# Mutating a minibinder against a GntR family regulator

The surface this binder covers is made of two stretches of the target, each a loop running into a helix, one near the N-terminus and one further along the chain. Together they offer nonpolar side chains, polar groups and exposed backbone. The target is a GntR family transcriptional regulator from Allobaculum, and the binder is a 68-residue helical miniprotein.

Target: MDYSFRNDSPVYLQLASILEGAIVRGEFAPGDKLPSVREIALESRTNINTVQKALARLESQGLIETRRTSGKYVCDNPETLAGQKREAAKTLCETFLRGMQALGFSASESIRLLKEGVNDGTERSSSQ

Starting binder: SLSLEEKLDLLTQYFEGYSPAQIEEGKNALRAEVLSGSEEAYRNAVRVLEKQGFNERDVDWFVRQLRQ

Computed backbone of the complex, before any changes:
């Protein structure tokens, strides 16, 4: 896990975002046990309360759950995780379309440009 | 530009899950640091805000936002 924090927002929000990304990408599978609060605090070089606050945020979003004496686990309901992944994807799409609109591209043009970038078999290649 | 109290109110967005009393304690500690700049006020702000899940660098960031 790469814990790198910027100086433009509270650390607990950035930590929550890093962990959310790992869950959404599948680095933690449904039902997996997360590292302990202490382990995350040591690895991220932040205090226990900040880690607890970040995990509380993930729990309120339904991405993780607390099992009384065992610790915190990735939600083991695949539909819930798929829903959160879809919401994250929707946000990326909205941000992309807003940026393209600011450059003067319609939604249709924006979709066309995305298709051009995918057609050569890699996401990093672009024909434009 | 926003007043100190208006800026403090905007920062409450980061206190999700805390009681009004805890939020007010955090605001009071930050206000005291901004107004005095003393080492004692800074240490108190760190002590209060760390209990509320913030890091010391977050306290520094908050104080910079409040002083703009």
């Amino acid at each position: 896990m790469d814990y790198s924090f910027r100086n433009d927002s509270p650390v607990y929000l950035q930590l929550a975002s890093i962990l959310e990304g790992a869950i959404v990408r599948g680095e933690f599978a449904p039902g997996d046990k997360l590292p302990s609060v202490r382990e995350i605090a040591l690895e991220s070089r932040t205090n226990i309360n900040t880690v607890q606050k970040a995990l509380a945020r993930l729990e309120s979003q339904g991405l993780i759950e607390t099992r009384r004496t065992s610790g915190k686990y990735v939600c083991d309901n695949p539909e819930t995780l798929a829903g959160q992944k879809r919401e994250a994807a929707k946000t990326l799409c909205e941000t992309f379309l807003r940026g393209m609109q600011a450059l003067g591209f319609s939604a249709s043009e924006s979709i066309r440009l995305l298709k051009e970038g995918v057609n050569d078999g890699t996401e990093r290649s672009s024909s434009q | 530009s926003l007043s100190l109290e208006e800026k403090l109110d905007l920062l409450t967005q980061y206190f999700e899950g805390y009681s009004p009393a805890q939020i007010e304690e955090g605001k009071n500690a930050l206000r005291a640091e901004v107004l005095s700049g003393s080492e004692e006020a800074y240490r108190n702000a760190v002590r209060v805000l760390e209990k509320q899940g913030f890091n010391e660098r977050d306290v520094d960031w908050f104080v910079r936002q409040l002083r703009q």

Every structure and outcome here is computed rather than measured. Each variant is compared with the baseline, the best design so far. Target residues are labelled as such, and all others belong to the binder.

At the start, Y14, F54, D58, W61 and F62 gather around target P10, while the backbones of E50, G53 and F54 hydrogen-bond to target N49, T50 and N47, respectively.

## E16P/R57M/W61F

According to the structural model, E16P/R57M/W61F greatly increases binding. Loop residue 16 gives up a salt bridge to target R57. In helix 4, methionine rests against target N7, replacing an arginine that hydrogen-bonded to target F5, R6 and N7. F61 lies along target residues 7–10 without tryptophan's hydrogen bond to the target N7 backbone, which R64 now engages.

Nonpolar packing may suit this loop, but no single mutation can take the credit. All three enter the baseline.

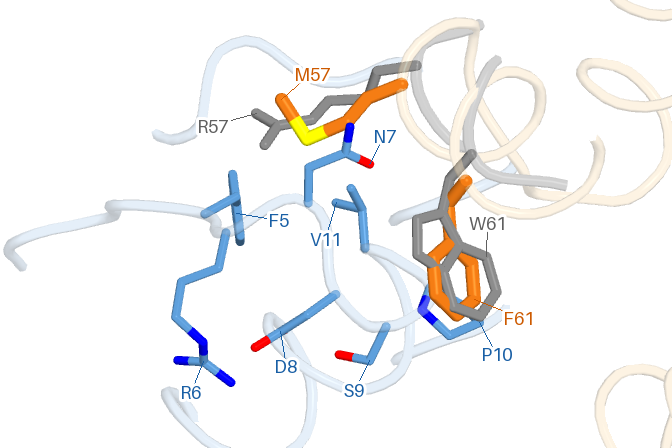
W61F and R57M beside target residues 5–11, with old side chains gray, new ones orange and target residues blue. Only one of the repeated predictions is pictured each time, with dashes for its possible hydrogen bonds; the discussion ignores those that don't recur across predictions.

## E50K

The model says E50K severely weakens the interface. E50, in helix 3, bonds to target N49 through its backbone, and the lysine variant has no reliable placement. Lysine could make that same bond, so the charge reversal is a plausible cause.

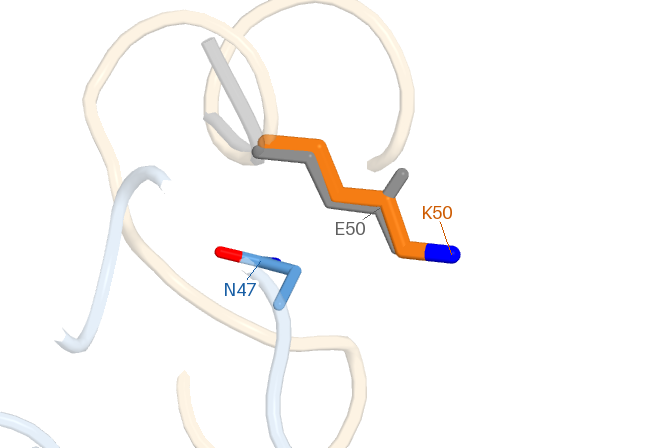
E50K near target N47, with the variant laid onto the baseline pose.

## Y14M/G53D/N55W

Y14M/G53D/N55W is flagged for a large predicted affinity loss. In helix 1, residue 14 loses its hold on target P10, L13 and K53. D53 touches target N49 in place of glycine's bond to target T50, and W55 trades packing on target V11 for a backbone bond to target N47. The binder docks differently, and the three effects cannot be separated.

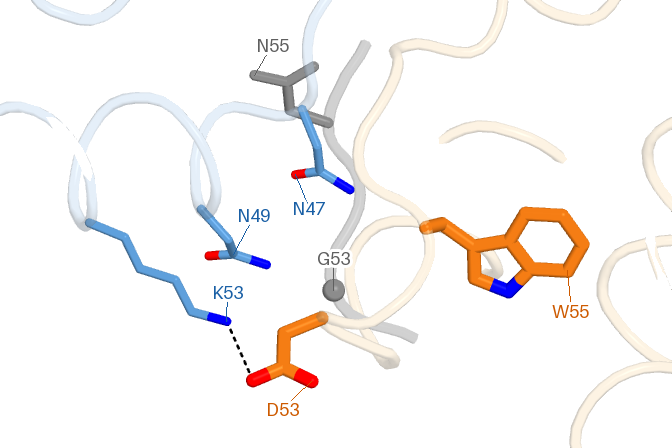
G53D and N55W near target N47, N49 and K53, with the old binder laid onto the new pose.

## F15Y

Predicted binding with F15Y improves. Either ring at this loop position only grazes target K53, but neighboring Y14 gains packing against target Y12, so the hydroxyl may help indirectly. The mutation is carried forward.

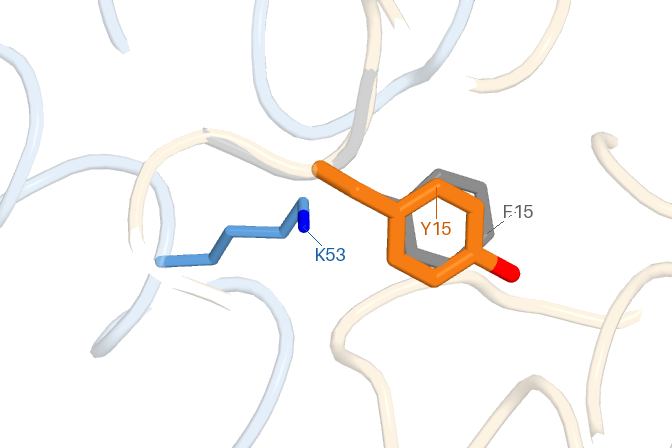
F15Y beside target K53.

## E50K with Y15 present

According to the structural model, E50K sharply decreases binding on this baseline too. Where E50 made a backbone bond to target N49, no dependable arrangement emerges. Repulsion from basic residues such as target K53 is one possible reading.

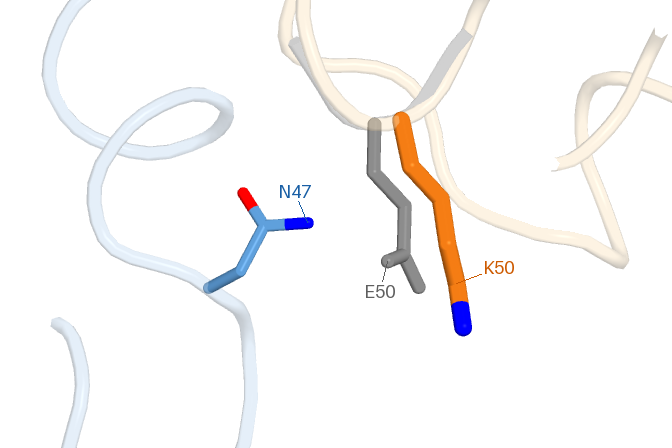
E50K beside target N47.

## N55E

The model says N55E strengthens the interface. Asparagine at this loop position packed against target V11. The longer glutamate keeps that contact, reaches target T46 and T50, and hydrogen-bonds to target T50 and to both the backbone and side chain of target N47.

Meanwhile, F54 leaves target K53, and Y18 exchanges its hydrogen bond to that lysine for packing. The new polar network probably accounts for the gain, and E55 joins the baseline.

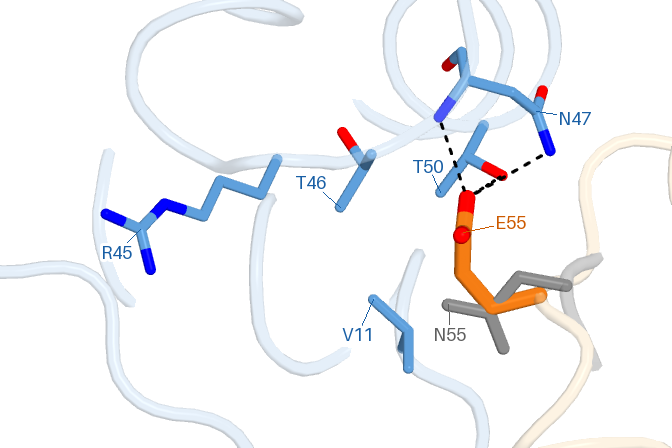
N55E among target V11, R45, T46, N47 and T50.

## F54H

F54H is flagged for a large drop in predicted affinity. In the loop before helix 4, histidine retains the packing on target Y12 and the backbone bond to target N47. It gains a hydrogen bond to target K53 but loses target P10, which F61 picks up, and M57 loses target F5. A more polar ring seems poorly suited to this nonpolar patch, even with an extra hydrogen bond.

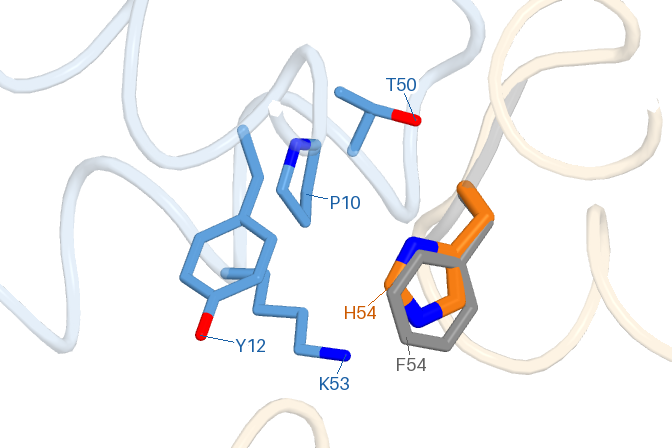
F54H among target P10, Y12, T50 and K53.

## M57K

Modelled binding with M57K worsens greatly. In this baseline, methionine nestles against target F5, N7 and V11, whereas the lysine variant cannot be placed with confidence. Putting a charged amine against phenylalanine and valine is probably costly.

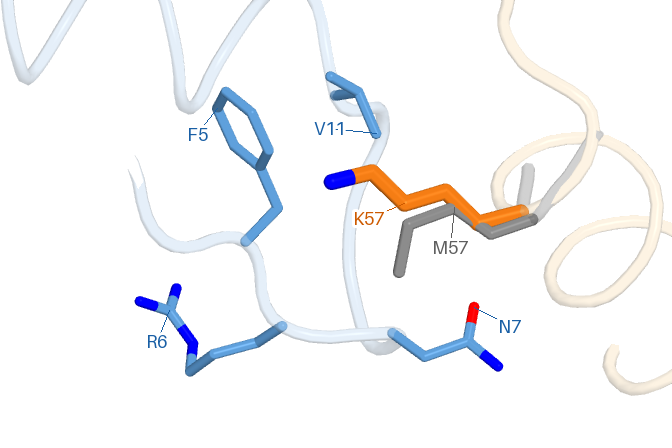
M57K laid onto the baseline pose, near target F5, R6, N7 and V11.

## E55Q

According to the structural model, E55Q leaves binding about the same. Glutamine reproduces glutamate's packing and its hydrogen bonds to target N47 and T50, while Y18 and F54 resume their earlier contacts with target K53. Reach and hydrogen bonding therefore appear to matter more here than charge. The baseline keeps E55.

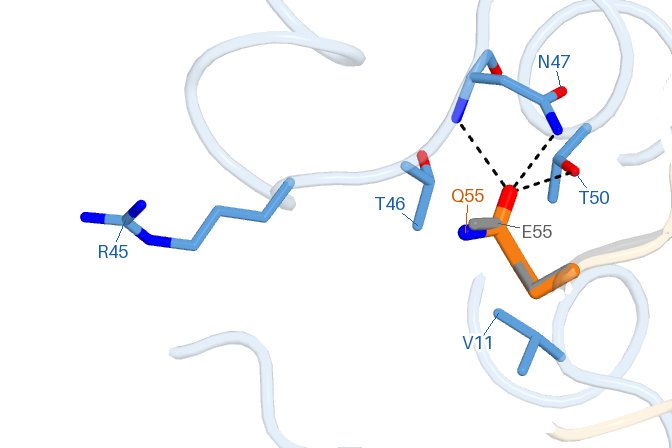
E55Q among target V11, T46, N47 and T50.

## M57L

The model says M57L leaves the interface about as strong. Leucine still meets target N7 and V11, though not target F5, and F54 slips off target P10. Those two contacts also vanished with F54H, so their loss alone is unlikely to explain that result. Another medium-sized aliphatic side chain seems adequate here, but M57 stays.

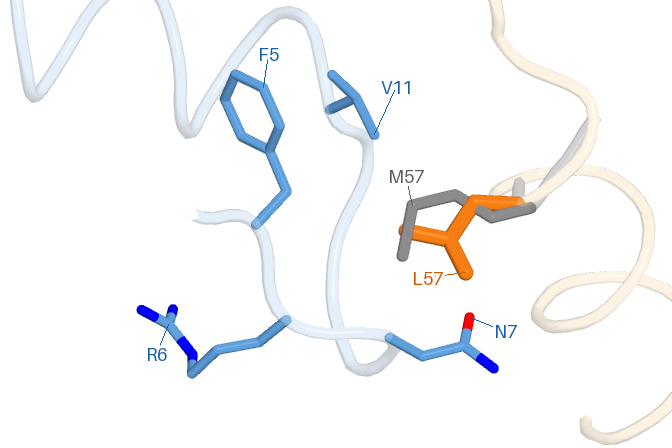
M57L near target F5, R6, N7 and V11.

## L11I

L11I is flagged as making little difference to predicted affinity. Neither isomer at this helix 1 position keeps a stable contact with the target, which fits a neutral result. F54 gains packing on target K53, and the baseline is unchanged.

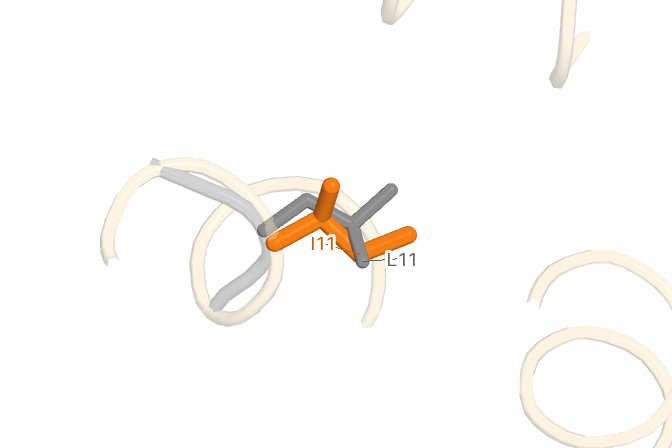
L11I, with no target residue close enough to draw.

## Y18N/D58Y/F61Y

Predicted binding with Y18N/D58Y/F61Y worsens steeply. In the baseline, Y18 leans on target K53, F61 covers target residues 7–9, and D58 packs against target P10 and V11 while hydrogen-bonding to the valine's backbone. The variant has no trustworthy pose. Replacing that small acceptor with a bulky ring could be damaging, although D58Y is not tested alone.

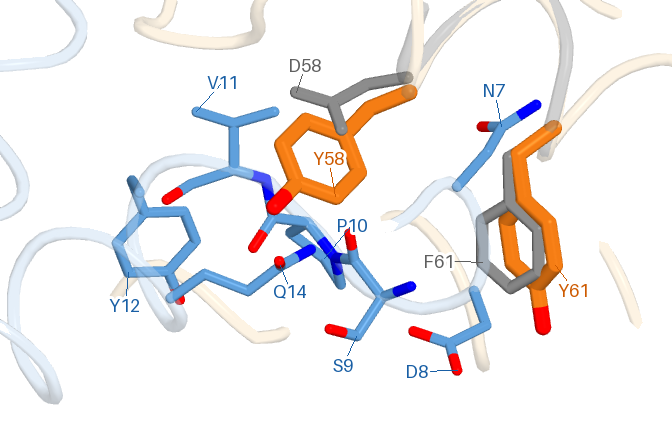
D58Y and F61Y laid onto the baseline pose, near target residues 7–12 and Q14.

## F61N

According to the structural model, F61N greatly decreases binding. Phenylalanine spreads across target N7, D8 and S9, and with asparagine the docking becomes uncertain. Even a polar loop can apparently favor a broad ring over a small amide.

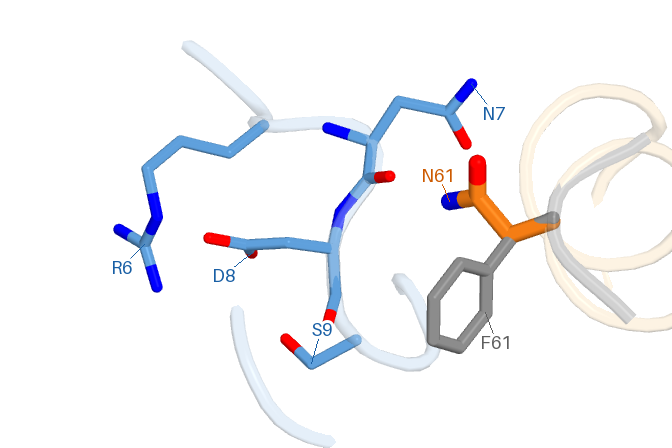
F61N laid onto the baseline pose, beside target residues 6–9.

## K51E/Q52K/E55T

The model says K51E/Q52K/E55T weakens the interface by a wide margin. In helix 3, residue 51 still only brushes target N49, and residue 52 loses its backbone bond to target K53. T55 keeps packing on target V11 and T50 but makes none of glutamate's hydrogen bonds. Y14 gains a backbone bond to target Y12. Threonine is plausibly too short, though the other mutations may contribute.

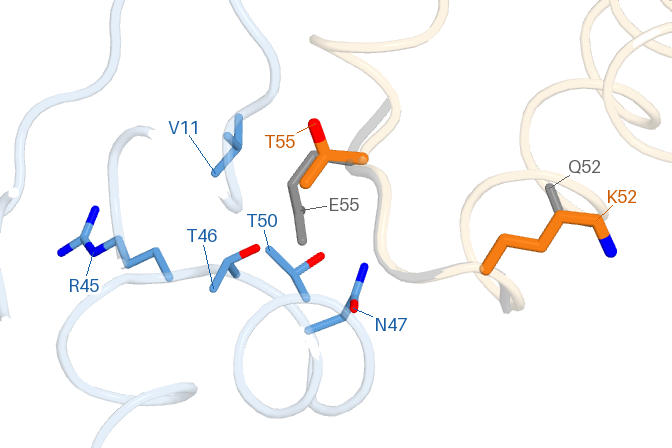
E55T and Q52K with target V11, T46, N47 and T50.

## G53L

G53L is flagged for a large loss of predicted affinity. The glycine backbone bonds to target T50, and the leucine variant finds no convincing fit. This loop may need glycine's conformational freedom, or simply lack room for a side chain.

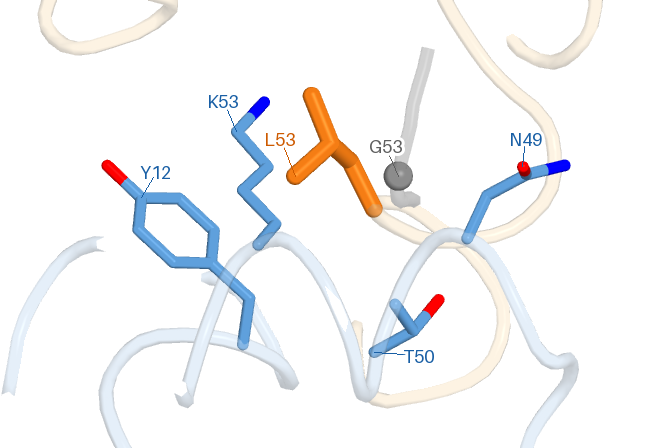
G53L laid onto the baseline pose, near target Y12, N49, T50 and K53.

## P16Y/G53N/M57T

Computed binding with P16Y/G53N/M57T worsens greatly. P16 only skimmed target Y12, whereas G53 bonded to target T50 and M57 packed against target F5, N7 and V11. The variant's placement is too uncertain to show new contacts. Losing glycine is a reasonable suspect after G53L, but its share is unknown.

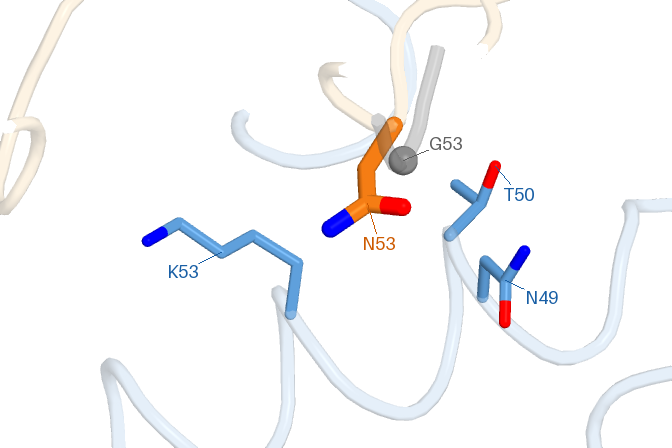
G53N near target N49, T50 and K53.

## M57F/F61Y/F62Y

According to the structural model, M57F/F61Y/F62Y sharply decreases binding. These helix 4 positions covered target F5 and target residues 7–11, with F62 against target P10. Added bulk and hydroxyl groups may crowd this face, but without a reliable pose the cause remains open.

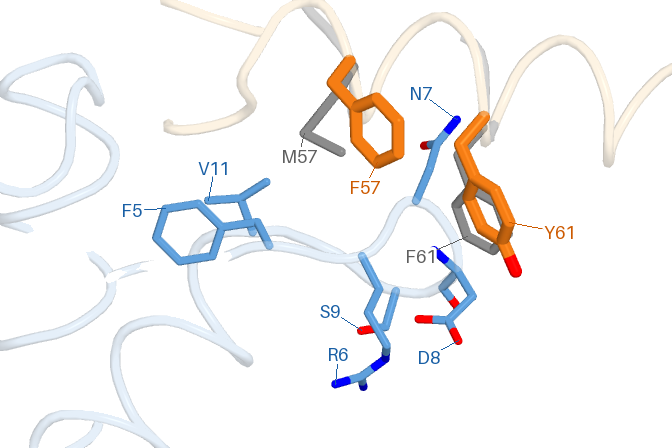
M57F and F61Y laid onto the baseline pose, near target residues 5–9 and V11.

## The resulting design

The best design carries F15Y/E16P/N55E/R57M/W61F. Its interface is confidently modelled, and it is predicted to bind far better than the starting binder.

Final binder: SLSLEEKLDLLTQYYPGYSPAQIEEGKNALRAEVLSGSEEAYRNAVRVLEKQGFEEMDVDFFVRQLRQ

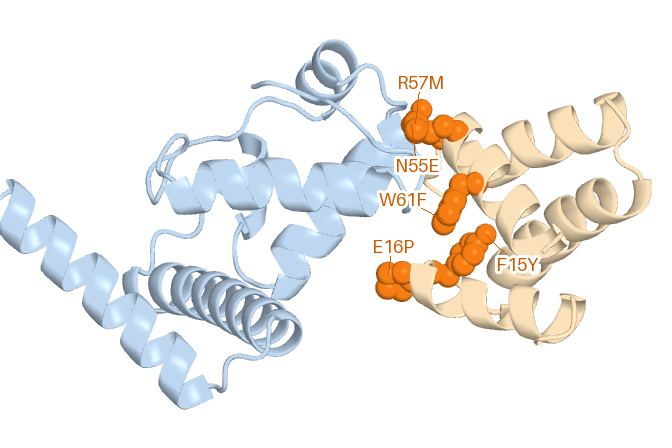
The final complex, with the target pale blue, the binder pale orange and side chains that differ from the start as orange spheres.

## What this target wants from a binder

Along target residues 5–13, the predictions favor mostly nonpolar packing: methionine or leucine at binder position 57, and phenylalanine at 54 and 61. Y14, D58 and F62 complete the cluster around target P10, though none is tested alone. Tyrosine is favored over phenylalanine at 15, perhaps indirectly.

Around target N47 and T50, they favor glycine at binder position 53 and a long hydrogen-bonding side chain, glutamate or glutamine, at 55. They argue against lysine at binder positions 50 and 57, bulk at 53, histidine at 54 and a small polar residue at 61.